# Minibinder variants against a phasin domain-containing protein

The target is a phasin domain-containing protein from Caenispirillum salinarum.

Target sequence: MADDAVKTQQKQADRAQQVTNEAETKMIEAGKHLRTEGFEIVQHGFRRWQEAQFEMMRAGSDIMLLQMDAMSKLSGVRKPEDAVAVSQDAMQAVQARMTEYMQRSADLAARQMQDMTEAFGARA

Starting binder: LLKELSEVMARYFELQAKQAELFIKFIDKFVELYDLMKEGDNPEKIKELSKELEEIFKEMAKIAGQKFPPIIEAQALLQAIAAEIASSSSSSSD

In silico complex, binder last:
């Protein structure tokens, strides 16, 4: 029963990683395509939206992988007293990744504001 | 607890894959819409793609919201497993 659940977890993790990597490739390709002349405000808005959506997916995936690593470490713990440290380290790692996500999201928002300012300035 | 944790993680990754697939579909549809808007000569297709994009975006937002509970539940389960292991230490001490 537990072995079946772990096999399902690993299969779904592998599938999720594969599709997430395909999404990154698609995002990069679309960015190159949209650099054609025309709707500059739409180009910048969509690019920033893509980056924000992908960063959210990447952060969530990174966090779950950190928790999966902790699960693996707990399964191999030899000294029971080390189990609490594994859980605490995982919590700290998850918090650090969430902080990094929030920082990157703020940076993307600032860049979006800059892009809009430049687009309006170029049109003037 | 380990089985429940594995099931929570599997659900999270299932949602992640669905979100990534929807993201790819959104990008493909948006690029198609963008190209048609540049030509300006197929308003029915532009309207159709706009509606499809709205529907994909709504589903992406729904899935993004569904991904939070599994993360929180996984952390709680990790702590519970660690407590169970630590508890067995106190009962086996010499």
């Amino acid at each position: 029963m537990a072995d079946d659940a772990v096999k399902t977890q690993q299969k779904q993790a592998d599938r999720a990683q594969q599709v997430t990597n395909e999404a990154e490739t698609k995002m990069i390709e679309a960015g190159k395509h949209l650099r054609t002349e025309g709707f500059e405000i739409v180009q910048h808005g969509f690019r920033r939206w893509q980056e924000a959506q992908f960063e959210m997916m990447r952060a969530g995936s990174d966090i779950m992988l950190l928790q999966m690593d902790a699960m693996s470490k707990l399964s191999g713990v030899r000294k029971p007293e080390d189990a609490v440290a594994v859980s605490q380290d995982a919590m700290q790692a998850v918090q650090a990744r969430m902080t990094e996500y929030m920082q990157r999201s703020a940076d993307l928002a600032a860049r979006q504001m800059q892009d809009m300012t430049e687009a309006f300035g170029a049109r003037a | 607890l380990l089985k429940e944790l594995s099931e929570v993680m599997a659900r999270y990754f299932e949602l992640q894959a669905k979100q990534a697939e929807l993201f790819i579909k959104f990008i493909d549809k948006f690029v198609e819409l963008y190209d048609l808007m540049k030509e300006g000569d197929n308003p029915e297709k532009i309207k159709e793609l706009s509606k499809e994009l709205e529907e994909i975006f709504k589903e992406m937002a729904k899935i993004a919201g569904q991904k939070f509970p599994p993360i929180i539940e996984a952390q709680a389960l990790l702590q519970a497993i660690a407590a169970e292991i630590a508890s067995s230490s106190s009962s086996s001490s010499d």

Every structure and binding outcome here comes from computation, not from experiment.

## E14K + Y34R + A86R

Binder Tyr34, on the first helix, packs against target Leu34, Phe39, Val42 and Gln43, while binder Glu14 and Ala86 only graze the target. The variant is predicted to diminish binding. Arg86 settles against target Pro80 and Val84, but Lys14 finds no steady partner and Arg34 keeps only Phe39. A charged side chain probably covers this largely greasy patch less well than a ring.

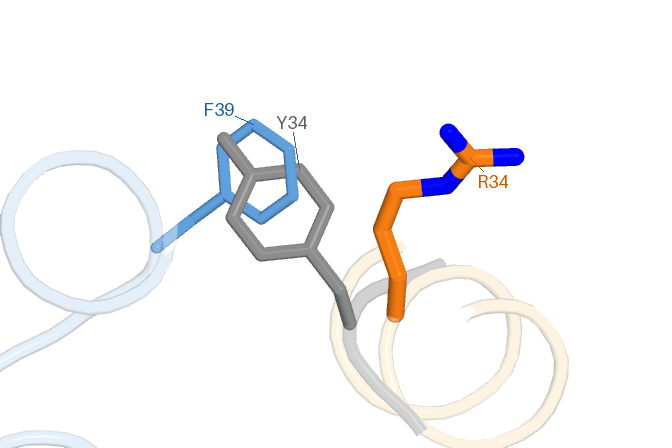
Y34R near target Phe39, with the old binder laid onto the new pose; old side chains are gray, new ones orange and target residues blue. The close-ups each come from a single predicted structure, whose polar contacts are dashed; a bond that most other predictions lack is treated as absent in the text.

## K3G + L5V + A74Q + L78S

Binder Lys3 touches target Met1 and Ala2, and Leu5 touches Met71. On the second helix, Ala74 brushes target Met64 and Gln67, and Leu78 rests on Gln67, Ala70 and Met71. Predicted affinity is far lower, with no reliable pose. Shrinking both leucines may leave target Met71 poorly covered.

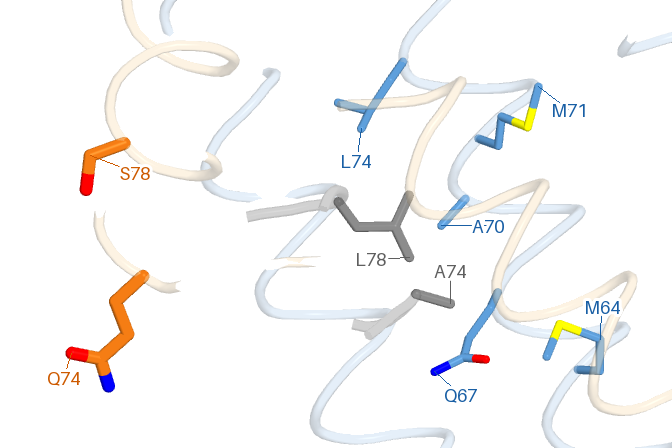
L78S and A74Q laid onto the earlier pose, near target Met64, Gln67, Ala70 and Met71.

## M9Q + E21N + F30N

Binder Met9 lies among target Gln9, Met64, Gln67, Met68 and Met71. Glu21 forms a salt bridge with target Arg15, and Phe30 packs on target Leu34, Val42 and Phe46. The variant ranks about the same and is not kept. The new Gln9 hydrogen-bonds to target Gln9, the salt bridge disappears, and Asn30 retains only Phe46. The contacts do not explain why these losses cost so little.

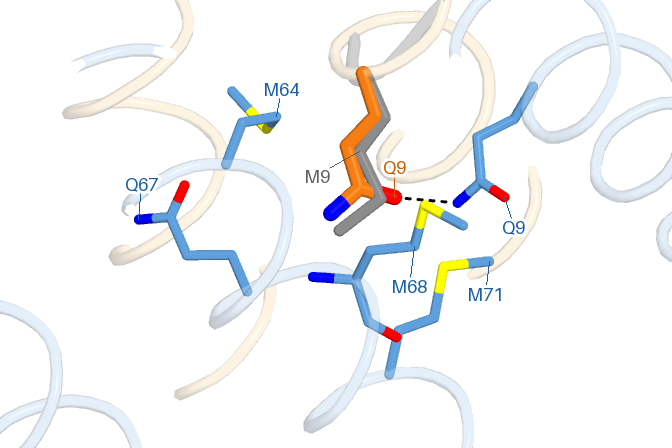
M9Q among target Gln9, Met64, Gln67, Met68 and Met71.

## M9Q + A20L + A74S

Binder Met9 sits against the target's methionine cluster, Ala20 touches only target Val19, and Ala74 barely reaches target Met64 and Gln67. This combination is predicted to boost binding and becomes the working design.

Leu20 spans target Val19, Thr20 and Met57, while Ser74 packs on Met64 and hydrogen-bonds to Gln67. Binder Gln9 again bonds to target Gln9, whose bond with binder Ser6 is lost. Since M9Q also appears in the preceding neutral variant, the fuller packing at 20 and the new bond at 74 are plausible contributors, though neither is isolated.

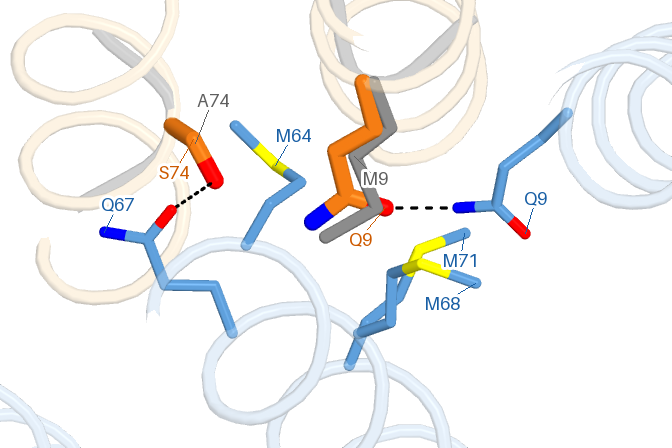
M9Q and A74S near target Gln9, Met64, Gln67 and Met68.

## S6D + F30L + M60Q + P70V

Binder Ser6 touches target Ala5 and Val6, Phe30 covers Leu34, Val42 and Phe46, Met60 leans on Trp49, and Pro70 skims Met64. The result is expected to be a much weaker binder than the working design. Asp6 and Val70 have no steady contacts, Leu30 reaches only target Phe46, and Gln60 stays on Trp49. Asn30 was tolerated with the same reduced contact, so the cause may lie elsewhere, perhaps in the charge at 6.

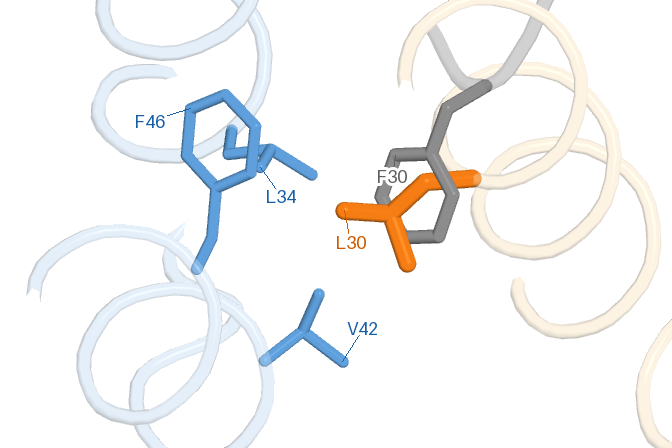
F30L beside target Leu34, Val42 and Phe46.

## L2T + S6Y + Y12F + A17T

Binder Leu2 packs on target Met71, Ser6 on Ala5 and Val6, and Ala17 on Arg15 and Ala16. Tyr12 touches target Met64 and hydrogen-bonds to the backbone of Gly60 and Ser61. Predicted affinity is higher, and all these mutations enter the working design.

Tyr6 extends to target Gln9 and Met71, perhaps taking over from position 2, where threonine makes only glancing contact. Phe12 keeps the ring's packing without its hydrogen bonds, and Thr17 bonds to the backbone of target Ala16. The gain belongs to the set as a whole.

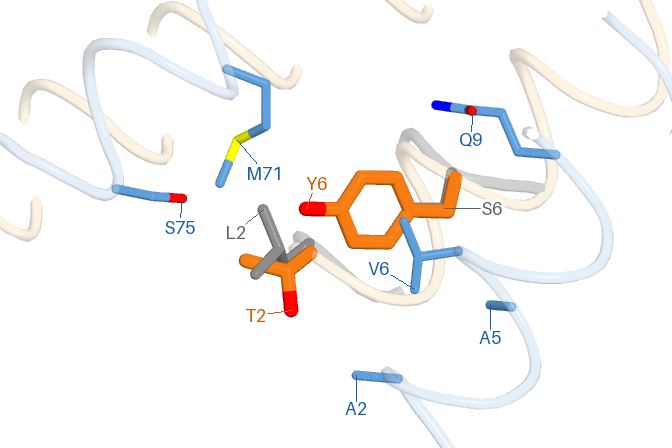
S6Y and L2T near target Ala2, Ala5, Val6, Gln9 and Met71.

## E7Y + Y34H + Q75E + D94E

Binder Glu7 grazes target Ala5, and Asp94 has no steady partner. Tyr34 now hydrogen-bonds to target Gln43 alongside its packing, while Gln75 bonds to target Gln67 and touches Met91. The variant ranks far lower.

The pose shifts. Tyr7 meets target Ala5 and Thr8, but His34 loses Phe39, Val42 and Gln43, and neither new glutamate engages. Disturbing anchors on both helices may explain the drop.

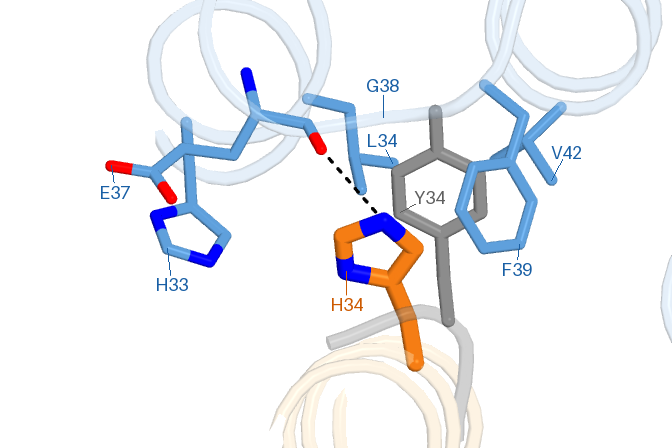
Y34H near target Leu34, Glu37, Gly38 and Phe39, with the old binder laid onto the new pose.

## Y34F + L78K + D94E

Binder Tyr34 supplies the hydroxyl that can bond to target Gln43, Leu78 covers target Gln67, Ala70 and Met71, and Asp94 lies free in the tail. These mutations are predicted to diminish binding sharply. In a shifted pose, Phe34 keeps its hydrophobic partners but lacks the bond, and Lys78 and Glu94 make no steady contact. Putting charge on the mostly nonpolar site at 78 is a likely cost.

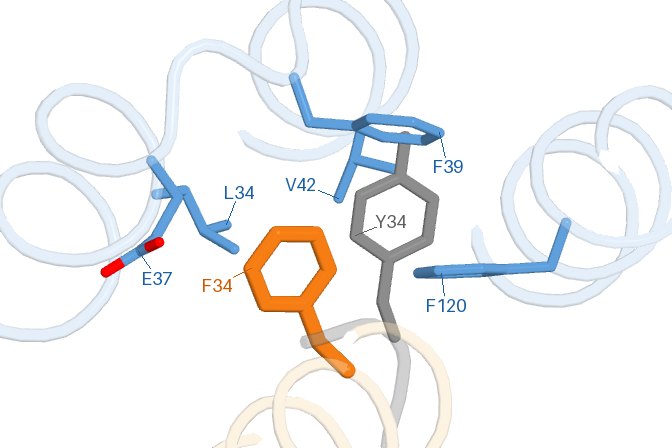
Y34F near target Leu34, Phe39, Val42 and Phe120, with the old binder laid onto the new pose.

## L20K + Y34R + I85L

Binder Leu20 bridges target Val19, Thr20 and Met57, Tyr34 occupies the patch around Phe39, and Ile85 touches Leu74, Pro80 and Ala83. A much weaker binder is expected. Lys20 barely reaches target Met57, Arg34 keeps only Phe39, and Leu85 only Leu74. Packing thins at every mutated site, and the new charges probably suit these surfaces poorly.

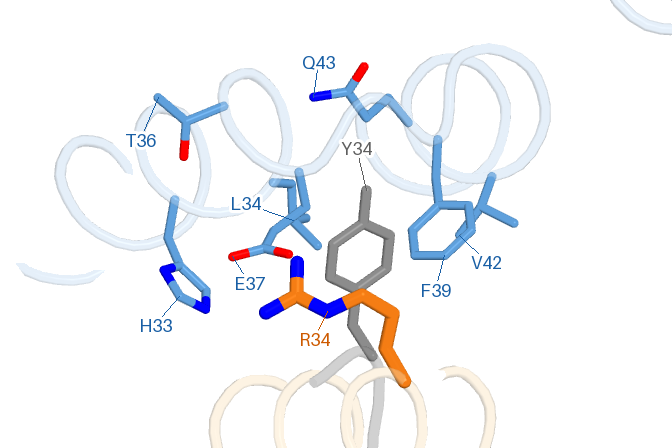
Y34R near target Leu34, Phe39, Val42 and Gln43.

## Q16H + Q19H + Q66E + D94S

Binder Gln16 touches target Ala16 and Met57 and bonds to the latter's backbone. Gln19 also touches Met57, while Gln66 and Asp94 have no steady partners. Predicted affinity is essentially unchanged, so the working design stays. Both histidines pack on target Met57, His16 adds Ser61, and positions 66 and 94 remain unengaged. The lost backbone bond appears dispensable here.

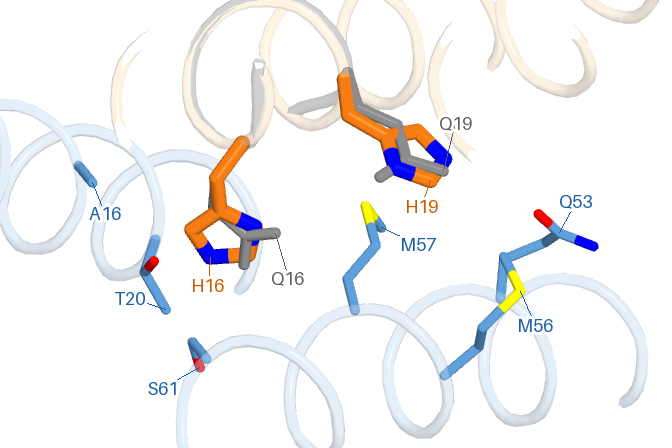
Q16H and Q19H near target Ala16, Met57 and Ser61.

## E14Q + Q19H + L78I

Binder Glu14 rests on target Gln12, Gln19 on Met57, and Leu78 on Gln67, Ala70 and Met71. This variant ranks level with the working design and is not adopted. Gln14 and His19 keep the same partners, while Ile78 trades target Met71 for Ser87. A hydrophobic side chain of similar size seems sufficient at 78.

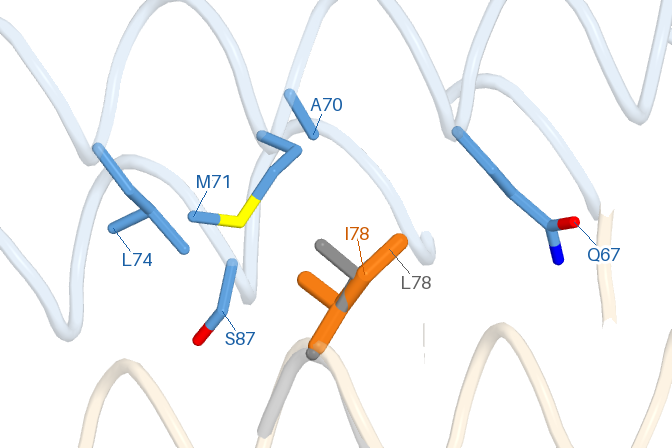
L78I near target Gln67, Ala70, Met71 and Ser87.

## K3L + A10N + L78D

Binder Lys3 brushes the target's N-terminus, Ala10 fits against target Thr8 and Gln9, and Leu78 lies over Ala70 and Met71. Predicted affinity falls far below that of the working design, and no dependable pose emerges. Aspartate would be costly to bury at 78, and asparagine may crowd the alanine's site.

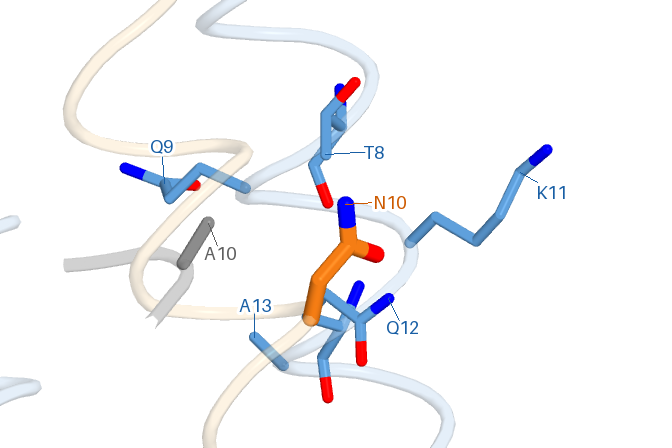
A10N laid onto the earlier pose, near target Thr8, Gln9 and Gln12.

## Q9L + E21W + Q75T + A86M

Binder Gln9 bonds to target Gln9 and touches Met64, and Gln75 bonds to target Gln67 and touches Met91. Glu21 and Ala86 make only marginal contact. The variant is expected to be a weaker binder.

Leu9 adds target Met68, Trp21 packs on Val19 and Glu22, Met86 packs on Pro80 and Val84, and Thr75 still bonds to Gln67. However, the hydrogen bond at 9 disappears, as does the backbone bond from binder Ile71 to target Gln67. The extra hydrophobic contact may not repay those losses.

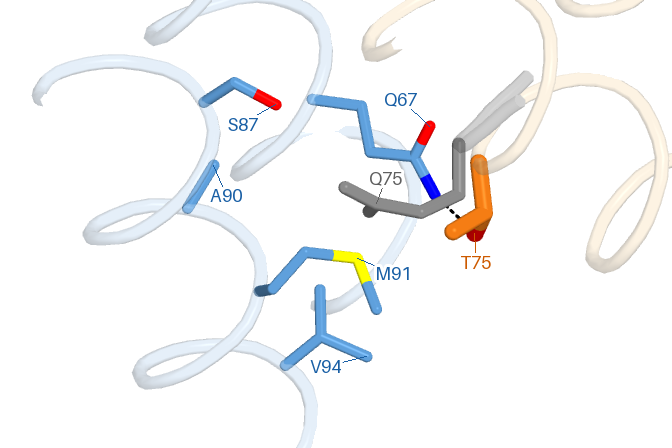
Q75T near target Gln67, Ser87 and Met91.

## E7K + L20M + F26V + Q75E

Binder Glu7 skims target Ala5, Leu20 covers Val19, Thr20 and Met57, Phe26 packs on Phe46 and Trp49, and Gln75 bonds to Gln67. The set is predicted to diminish binding greatly, and its placement is uncertain. Valine probably cannot replace a ring against the target's aromatics, and Q75E again accompanies a large drop, though never in isolation.

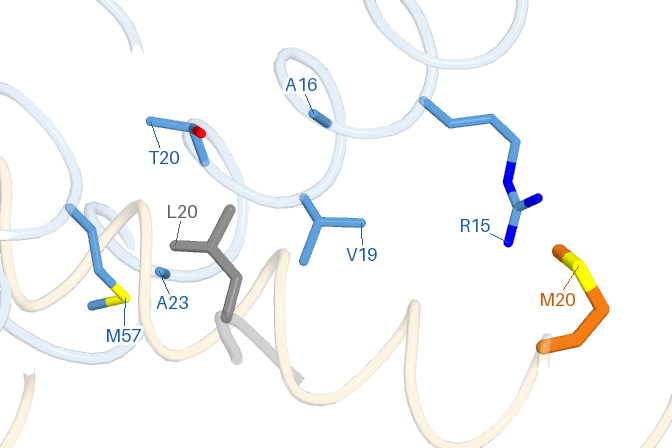
L20M laid onto the earlier pose, near target Val19, Thr20 and Met57.

## Q9E + I27V + V31P + D35L

Binder Gln9 bonds to target Gln9, Ile27 packs on Met27 and Phe46, Val31 touches Ala30 and His33, and Asp35 bonds to His33. The variant ranks lower.

Glu9 keeps its bond, but Val27 leaves target Met27, Pro31 moves to Phe46, and Leu35 moves to Glu37, abandoning His33. Binder Ile71 and Gln75 also lose their bonds to target Gln67. Proline may distort the first helix enough to disturb distant contacts.

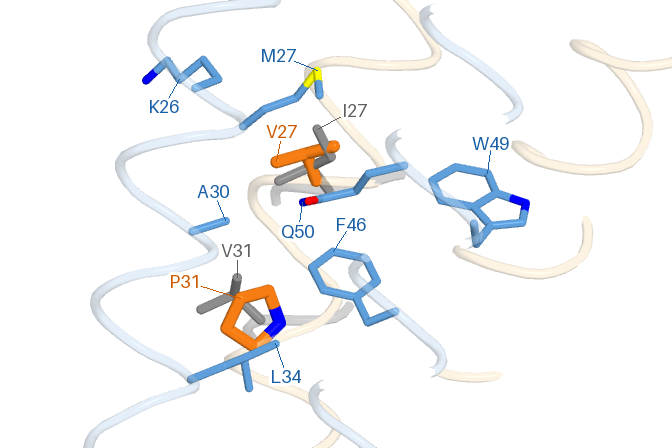
I27V and V31P near target Lys26, Met27, Ala30 and Phe46.

## D28S + F30V + L78D

Binder Asp28 forms a salt bridge with target Lys26, Phe30 covers Leu34, Val42 and Phe46, and Leu78 sits on Gln67, Ala70 and Met71. Predicted affinity is much lower, with no trustworthy pose. Serine cannot form the salt bridge and valine offers less surface, but aspartate at 78 is the recurring suspect.

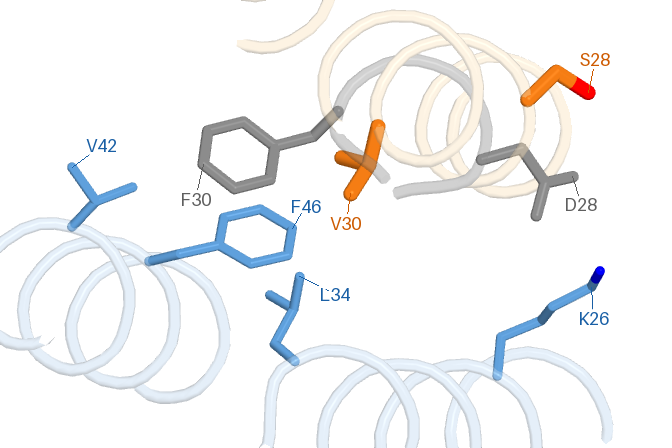
F30V and D28S laid onto the earlier pose, near target Lys26, Leu34, Val42 and Phe46.

## What the predictions favor

The best design carries L2T + S6Y + M9Q + Y12F + A17T + A20L + A74S. It ranks far higher than the starting binder, and its interface is modelled with confidence.

Final binder: LTKELYEVQARFFELQTKQLELFIKFIDKFVELYDLMKEGDNPEKIKELSKELEEIFKEMAKIAGQKFPPIIESQALLQAIAAEIASSSSSSSD

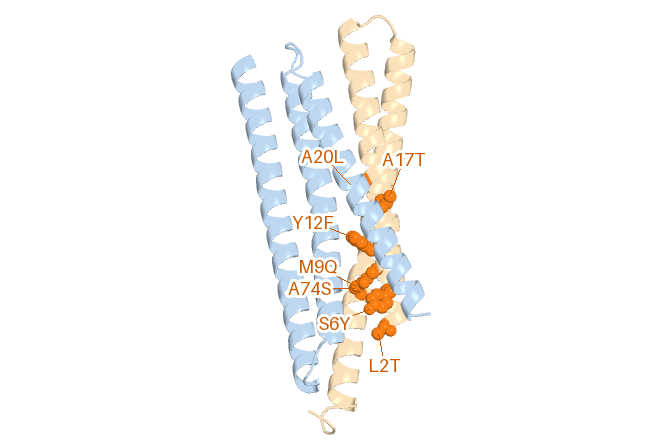
The final complex, with the target pale blue, the binder pale orange and side chains that differ from the start as orange spheres.

The predictions favor a long hydrophobic face on the binder's first helix. Tyr6, Phe12 and Phe13 cover the target's N-terminal helix and the region from Met64 to Met71, Leu20 spans target Val19 and Met57, and Phe23 and Phe26 meet the aromatics around target Trp49. Phe23 and Phe13 are never varied, so their importance is inferred from contacts alone. Position 34 appears to want tyrosine, which combines packing with a bond to target Gln43. On the second helix, position 78 favors leucine or isoleucine.

Polar groups suit sites with a partner: binder Gln9 with target Gln9, Thr17 with the Ala16 backbone, and Ser74 and Gln75 with target Gln67. Binder positions 14, 16, 19, 66 and 94 tolerate some change.

The predictions argue against charge at 20, 34, 75 or 78, a small polar residue at 78, loss of the ring at 26, and proline within the first helix. Each warning rests on mutations made in combination.